User: The target is an rRNA methylase from Clostridium sp.

Target sequence: MAAAVTGMIGGISRSGSTSASAAARVSDSEASFIRTYNAQGEYQTKPAGTGNVYQIHGVRAVVTAAGGRQTVELYLKQAADDSRMYPVYRDMVQTMDSSVTDRQARQAYAELKSADYQNSINRPAVVAGKTSATYTVKEHKNGTVTCALTIFQMN

Starting minibinder: MDYWDEDFDEDEDENAAEVYRVFRKAMESDDYKGGLKRLRKLHKRLKRLLKEDPENAKKIRRNINRVEIYYNVLYALYQEQLREKSRRHGRGA

Predicted starting complex, target first:
């Protein structure tokens, strides 16, 4: 399951209940989203395992297409490395909503970083256009820190 | 810099699969409230498991983190669902 952090590829897990065929079931919606991201993003996606997991500029991205929405989880081991996280955040937001300007993305990202919370549930999301995002910092027992920035489409 | 974290690589985990399945089902059905309830149950179960199975603590903590992330996503979507039902047309830009 290493490469498939989520354990399931974006396809339906009804009959295919095993992981072996999951890589072949990247949804049309996910594929289209990745193509749009790569057409305008500063850094290209690189497959980082099976299915819906990518590496982008040192950021691990998990892309889930479900219910007519895209959800992108961005992971980075150093919470303060904005030079890697911000460009990916901006480009994902602009892929979900092309009307979001660079300035708007930067302002939303700054708000996300100012509300840096650990182990928070029910925290308010930060809106940019038709997208919303949450930011979580997790400190692990071995001293490492995981930064998780999750971006999702609103109606 | 460790940007693909080997700490995420042990994915033959039944709990990880269940966490993701609950999230996907909620997203596909727009049943955000039901998804929140199921994620809260999973969260409690995983926290108990963390105490009972310290040998697998690293994997269990990763799953707890994932539940909390998905909970935040579903919570935001549920709140927006409630707002759209009441009267808000959108947010000011």
């Amino acid at each position: 399951m290493a490469a498939a952090v989520t354990g399931m590829i974006g396809g339906i897990s009804r009959s295919g209940s095993t992981s072996a065929s999951a890589a072949a079931r990247v949804s049309d919606s996910e594929a289209s989203f990745i193509r749009t991201y790569n057409a305008q993003g500063e850094y290209q996606t690189k497959p980082a395992g099976t299915g819906n997991v990518y590496q982008i500029h040192g950021v691990r991205a998990v892309v889930t297409a479900a219910g007519g929405r895209q959800t992108v989880e961005l992971y980075l081991k150093q919470a303060a490395d904005d030079s890697r996280m911000y460009p990916v955040y901006r480009d994902m937001v602009q892929t979900m909503d092309s009307s979001v300007t660079d300035r708007q993305a930067r302002q939303a990202y700054a708000e996300l970083k100012s509300a840096d919370y650990q182990n928070s549930i029910n925290r308010p999301a930060v809106v940019a256009g038709k997208t919303s995002a949450t930011y979580t910092v997790k400190e692990h027992k071995n001293g490492t820190v995981t930064c998780a920035l999750t971006i999702f489409q609103m109606n | 810099m460790d940007y693909w974290d080997e700490d995420f690589d042990e994915d033959e985990d039944e709990n990880a699969a269940e966490v993701y399945r609950v999230f996907r089902k909620a997203m596909e059905s727009d049943d955000y409230k039901g998804g929140l309830k199921r994620l809260r149950k999973l969260h409690k179960r995983l926290k108990r498991l963390l105490k009972e199975d310290p040998e697998n603590a690293k994997k269990i903590r990763r799953n707890i983190n994932r539940v909390e992330i998905y909970y935040n996503v579903l919570y935001a979507l549920y709140q927006e669902q409630l707002r759209e039902k009441s009267r808000r047309h959108g947010r000011g830009a």

All structures and binding effects here are model predictions, with no assay behind them.

Is binding preserved, improved or reduced by mutating the binder's V to I at position 73?

Expert: Greatly reduced, the model predicts. V73, in helix 4, rests against the target's F152, and with isoleucine no reliable pose emerges. The extra carbon may crowd a snug fit.

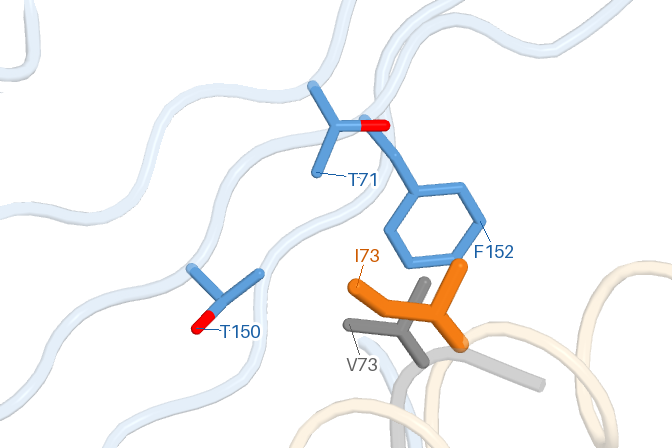
V to I at position 73 near T71, T150 and F152, with the old side chain gray, the new orange and target residues blue. Dashes in these pictures mark polar contacts in a single prediction; the text counts only contacts that most of the models share.

User: Do E to D at position 68 and E to A at position 84 together improve affinity?

Expert: No, predicted affinity drops, and the placement becomes uncertain. E68 lies against the target's I121 and forms a salt bridge with its K138, while E84 only grazes the target. Shorter aspartate may not reach the lysine, though neither mutation is isolated.

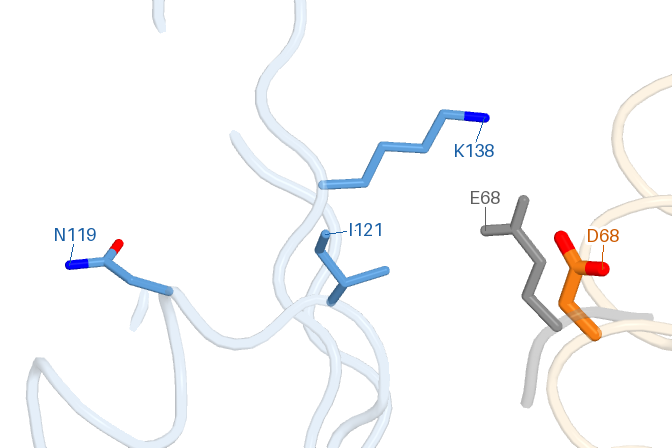
E to D at position 68, near target N119, I121 and K138.

User: What does V to T at position 73 do?

Expert: It lowers predicted affinity sharply, leaving no dependable pose. Threonine is about valine's size but brings a hydroxyl toward the target's F152. Both size and nonpolar character seem to matter here.

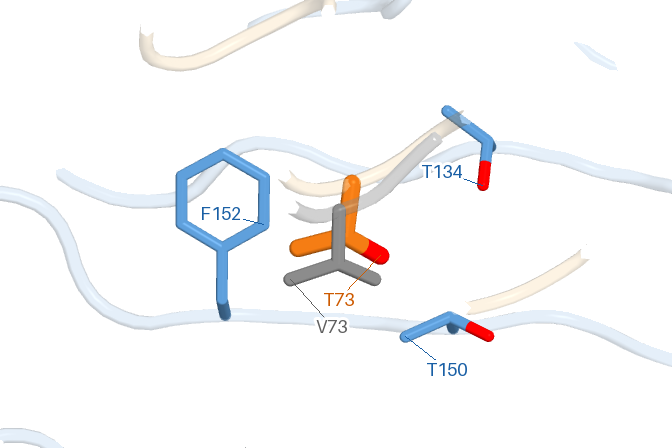
V to T at position 73, near target T134, T150 and F152.

User: Will the target be bound less tightly after D to E at position 9?

Expert: No, about equally tightly in the model. The pose shifts, but neither acid makes lasting target contact from this spot in helix 1.

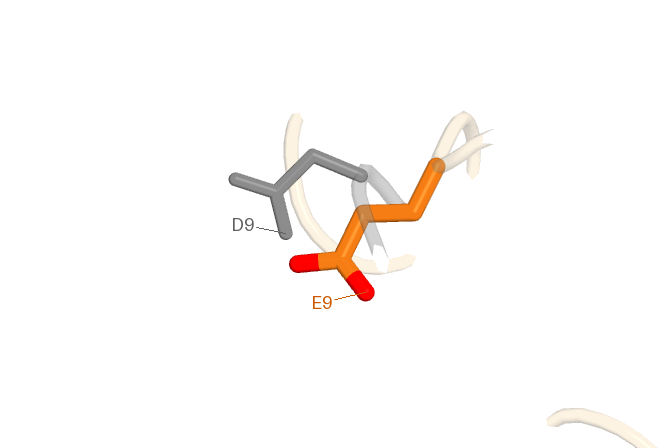
D to E at position 9, with the old binder overlaid on the new pose.

User: Would skipping F to L at position 8 with F to H at position 23 mean missing a better binder?

Expert: No, predicted binding declines, with no clear pose. F8 only brushes the target, whereas F23 in helix 2 leans on its T71. Losing that nonpolar ring might be costly, but either mutation could be responsible.

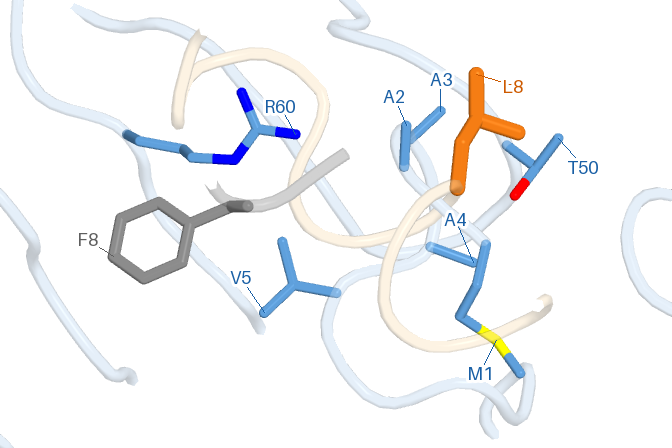
F to L at position 8, overlaid on the earlier pose near target M1, A2 and R60.

User: Is binding preserved, improved or reduced by L to V at position 77?

Expert: Much reduced, by prediction. L77 reaches from helix 4 to the target's R69 and F152. Shorter valine probably cannot cover both, and the candidate has no settled placement.

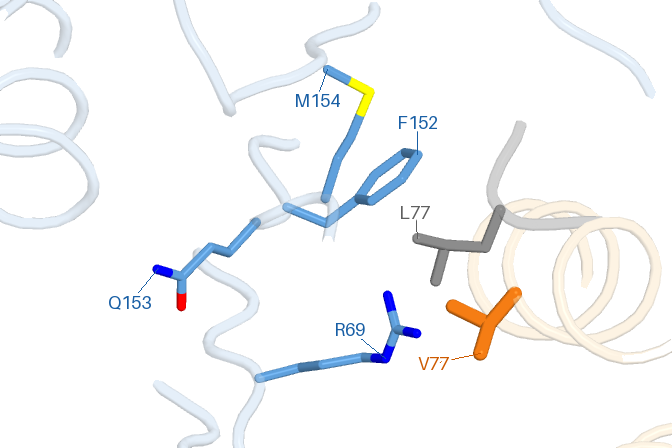
L to V at position 77, near target R69, F152 and M154.

User: Does Y to H at position 3 improve affinity?

Expert: No, computed affinity drops. Y3 sits against the target's Q55, and histidine yields no trustworthy pose. Its smaller ring may offer too little packing surface.

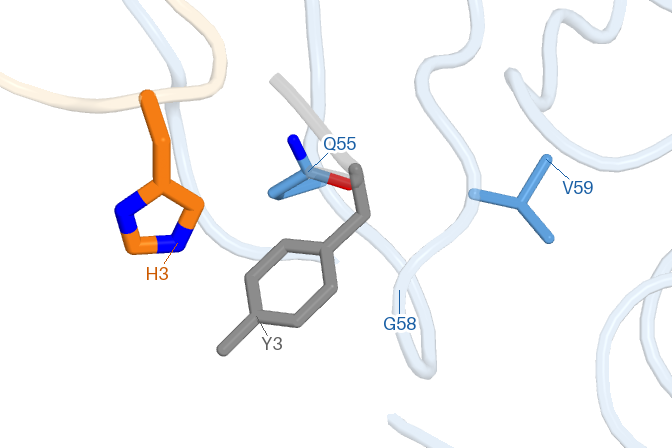
Y to H at position 3, overlaid on the earlier pose near target Q55, G58 and V59.

User: What do D to F at position 9 and M to W at position 27 do together?

Expert: They lower expected affinity steeply, and the pose becomes unreliable. D9 has no regular target partner, but M27 nestles against the target's A66 and R69. Tryptophan may be too bulky there, though the pairing leaves the cause open.

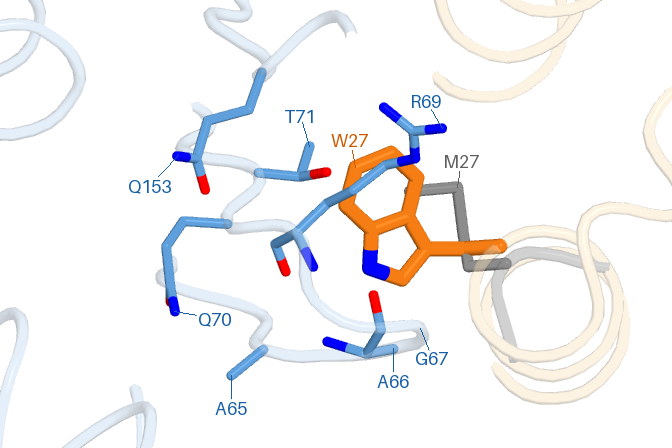
M to W at position 27, overlaid on the earlier pose near target A66 and R69.

User: Is the target bound less tightly after D to I at position 9 plus V to I at position 73?

Expert: Yes, far less tightly in the model, with no convincing pose. Replacing V73 beside the target's F152 with isoleucine is already costly alone, and changing position 9 brings no rescue.

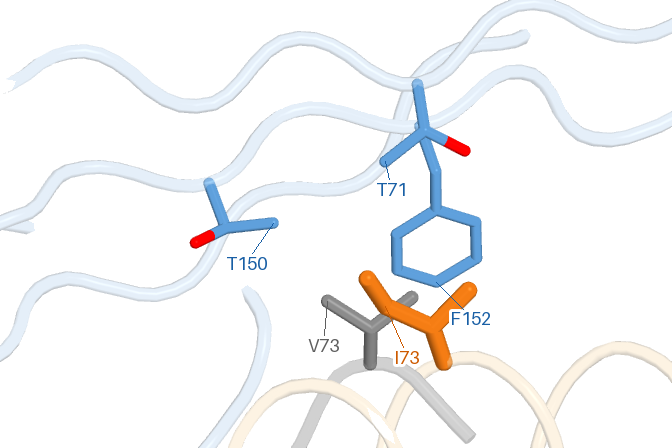
V to I at position 73, near target T71, T150 and F152.

User: Would skipping Y to A at position 32 with E to T at position 68 forfeit a better binder?

Expert: No, predicted binding falls heavily, and the placement is uncertain. Alanine cannot make Y32's hydrogen bond to the target's R69, nor threonine E68's salt bridge to its K138. Either loss could contribute.

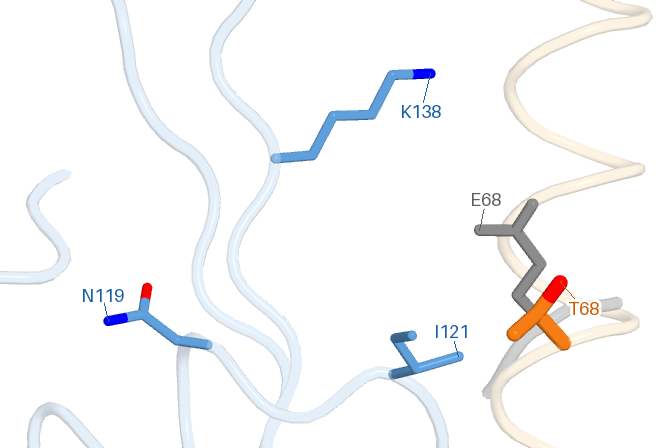
E to T at position 68, near target N119, I121 and K138.

User: Is binding preserved, improved or reduced by E to A at position 68 alone?

Expert: Severely reduced in the prediction, without a credible pose. This baseline appears to need glutamate's charge beside the target's K138, its reach to I121, or both.

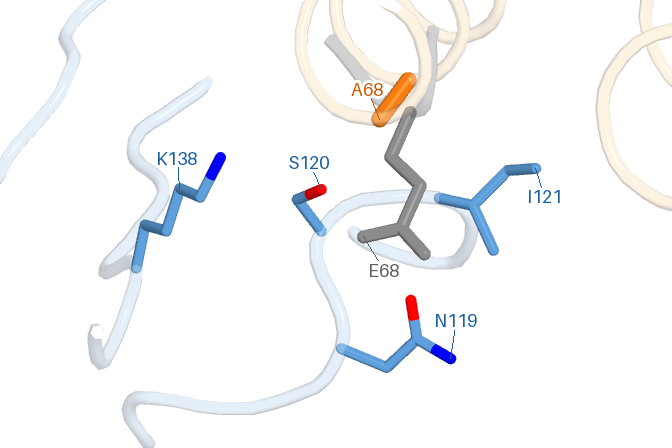
E to A at position 68, near target I121 and K138.

User: Does R to K at position 66 improve affinity?

Expert: Yes, predicted affinity improves, making this the new baseline. R66 only skims the target's Y75, while K66 forms a salt bridge with its E73. The charge is unchanged, so lysine's compact tip may simply fit better. As the pose shifts, the binder's W4 gains a backbone hydrogen bond to target R60, and its Y70 stops packing against E73.

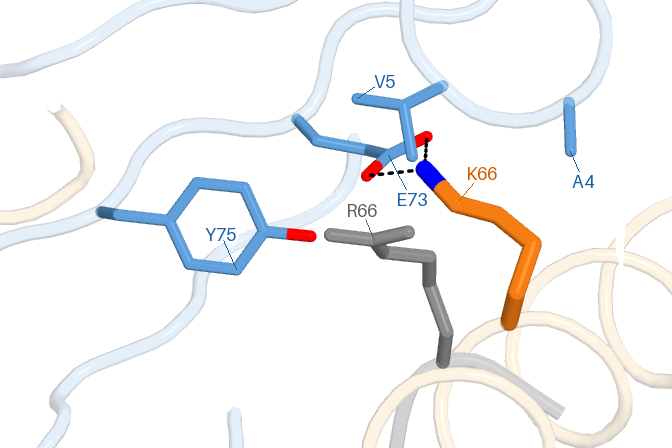
R to K at position 66, near target E73 and Y75.

User: What does F to D at position 23 do?

Expert: It cuts predicted affinity sharply, leaving no reliable pose. F23 now only grazes the target's T64, A66 and T71, so contacts explain little. A charge may suit this uncharged patch poorly, or the ring may support the binder's fold.

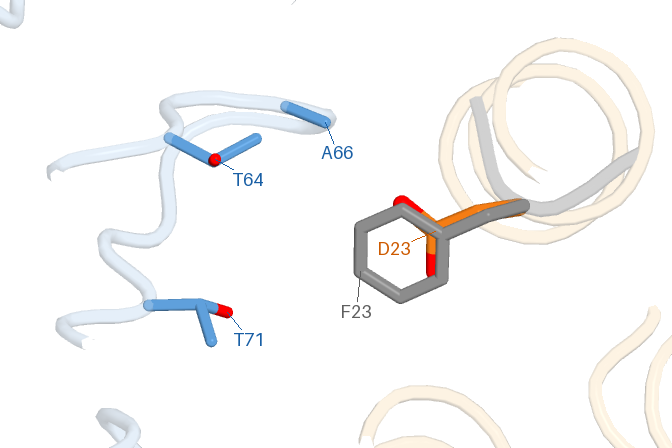
F to D at position 23, overlaid on the earlier pose near target T64, A66 and T71.

User: Will the target be bound less tightly after Y to W at position 3?

Expert: No, more tightly in the model, so the baseline takes this mutation. Y3 by now touches and hydrogen bonds to the target's T146. In a shifted pose, W3 spreads across target Y75, K138, H140 and T146. The broader ring apparently outweighs losing that hydrogen bond and the one from the binder's W4.

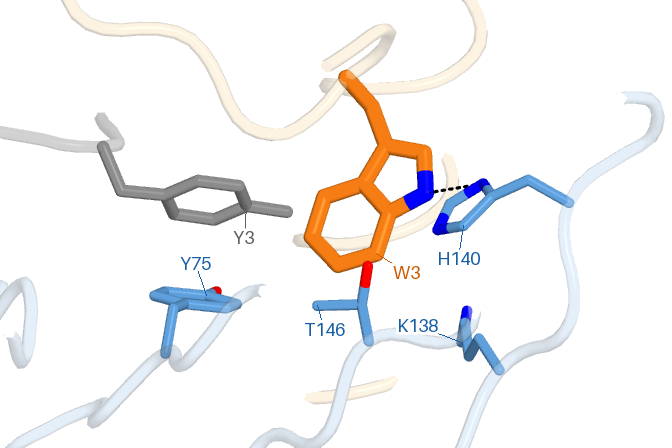
Y to W at position 3, with the old binder overlaid on the new pose near target Y75, K138, H140 and T146.

User: Would skipping M to R at position 27 mean missing a better binder?

Expert: No, it is predicted to bind about the same, so M27 stays. Arginine keeps the packing against target A66 and R69 and adds backbone hydrogen bonds involving R69 and Q153. The pose moves, and the binder's D30 gains a salt bridge to R69. Repulsion between the two arginines, and the loss of binder N65's hydrogen bond to target Y75, may offset those gains.

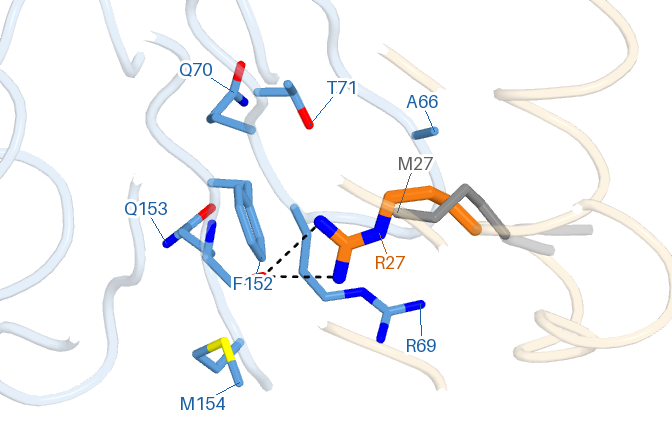
M to R at position 27, near target A66, R69 and Q153.

User: Is binding preserved, improved or reduced by M to L at position 27 with N to W at position 65?

Expert: Greatly improved, by prediction, and both join the baseline. L27 keeps contact with the target's A66 but gives up R69. Where N65 hydrogen bonds to target Y75, W65 lies against Y75, V137, K138 and T146 through A148, and hydrogen bonds to T136. The pose adjusts, adding hydrogen bonds from the binder's Y20 to T64 and its K66 to Y75, while losing some packing on target E73 and M154. A broad ring covering these strands is a plausible explanation, but neither mutation is isolated.

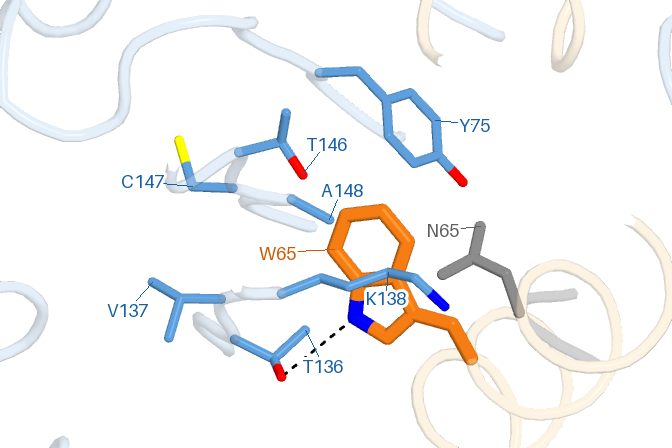
N to W at position 65, near target Y75, T136, K138 and A148.

User: Does W to F at position 4 improve affinity?

Expert: No, computed affinity is steady, and W4 stays. It covers the target's R60, Y75 and K77, while F4 keeps only R60. The binder's W3 also leaves target T146 as the pose shifts, so these contacts seem dispensable.

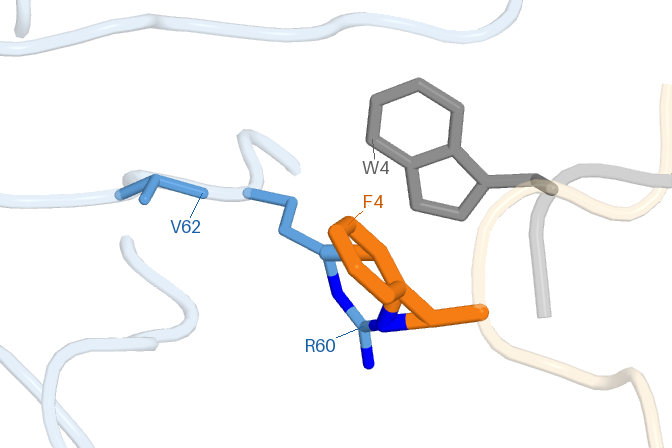
W to F at position 4, with the old binder overlaid on the new pose near target R60 and V62.

User: What do K to E at position 25 and K to A at position 58 do together?

Expert: Nothing meaningful to predicted affinity, so the baseline stands. The pose shifts, but neither position holds a target contact before or after.

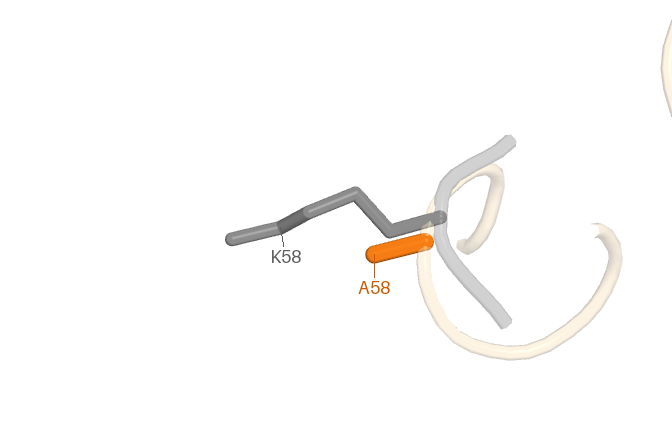
K to A at position 58, with no target residue close enough to draw.

User: Which design is best overall?

Expert: The one carrying W3, L27, W65 and K66, which has a confidently modelled interface and is predicted to bind far better than the start.

Final sequence: MDWWDEDFDEDEDENAAEVYRVFRKALESDDYKGGLKRLRKLHKRLKRLLKEDPENAKKIRRNIWKVEIYYNVLYALYQEQLREKSRRHGRGA

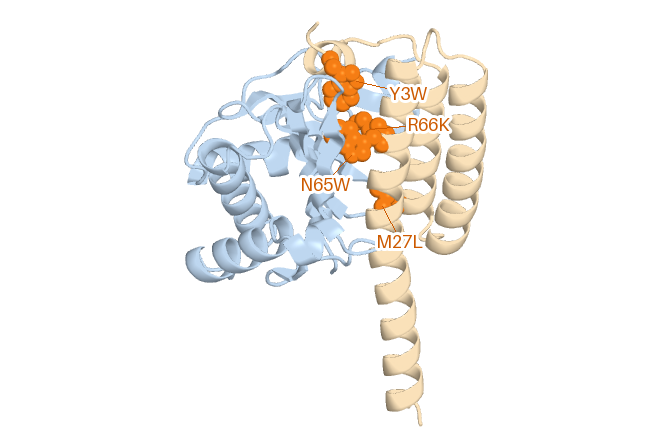
The final complex, with the target pale blue, the binder pale orange and mutated side chains as orange spheres.

User: What does this target want from a binder?

Expert: The predictions favor helix 4 lying across the target's strands. That means W65 near target T136 and K138 (introduced alongside L27), lysine at 66 facing E73, and closely fitted nonpolar V73 and L77 against F152. The binder's I69 and Y70 add contacts but are never varied. Outside that helix, the model favors a large aromatic at 3 and retains F23 against target T71, with Y20 and Y32 hydrogen bonding to T64 and R69.

It disfavors isoleucine or threonine at binder position 73, valine at 77, histidine at 3 and aspartate at 23. Keeping E68 is prudent too: alanine there is costly in the starting design, although E68 is not among the final contacts.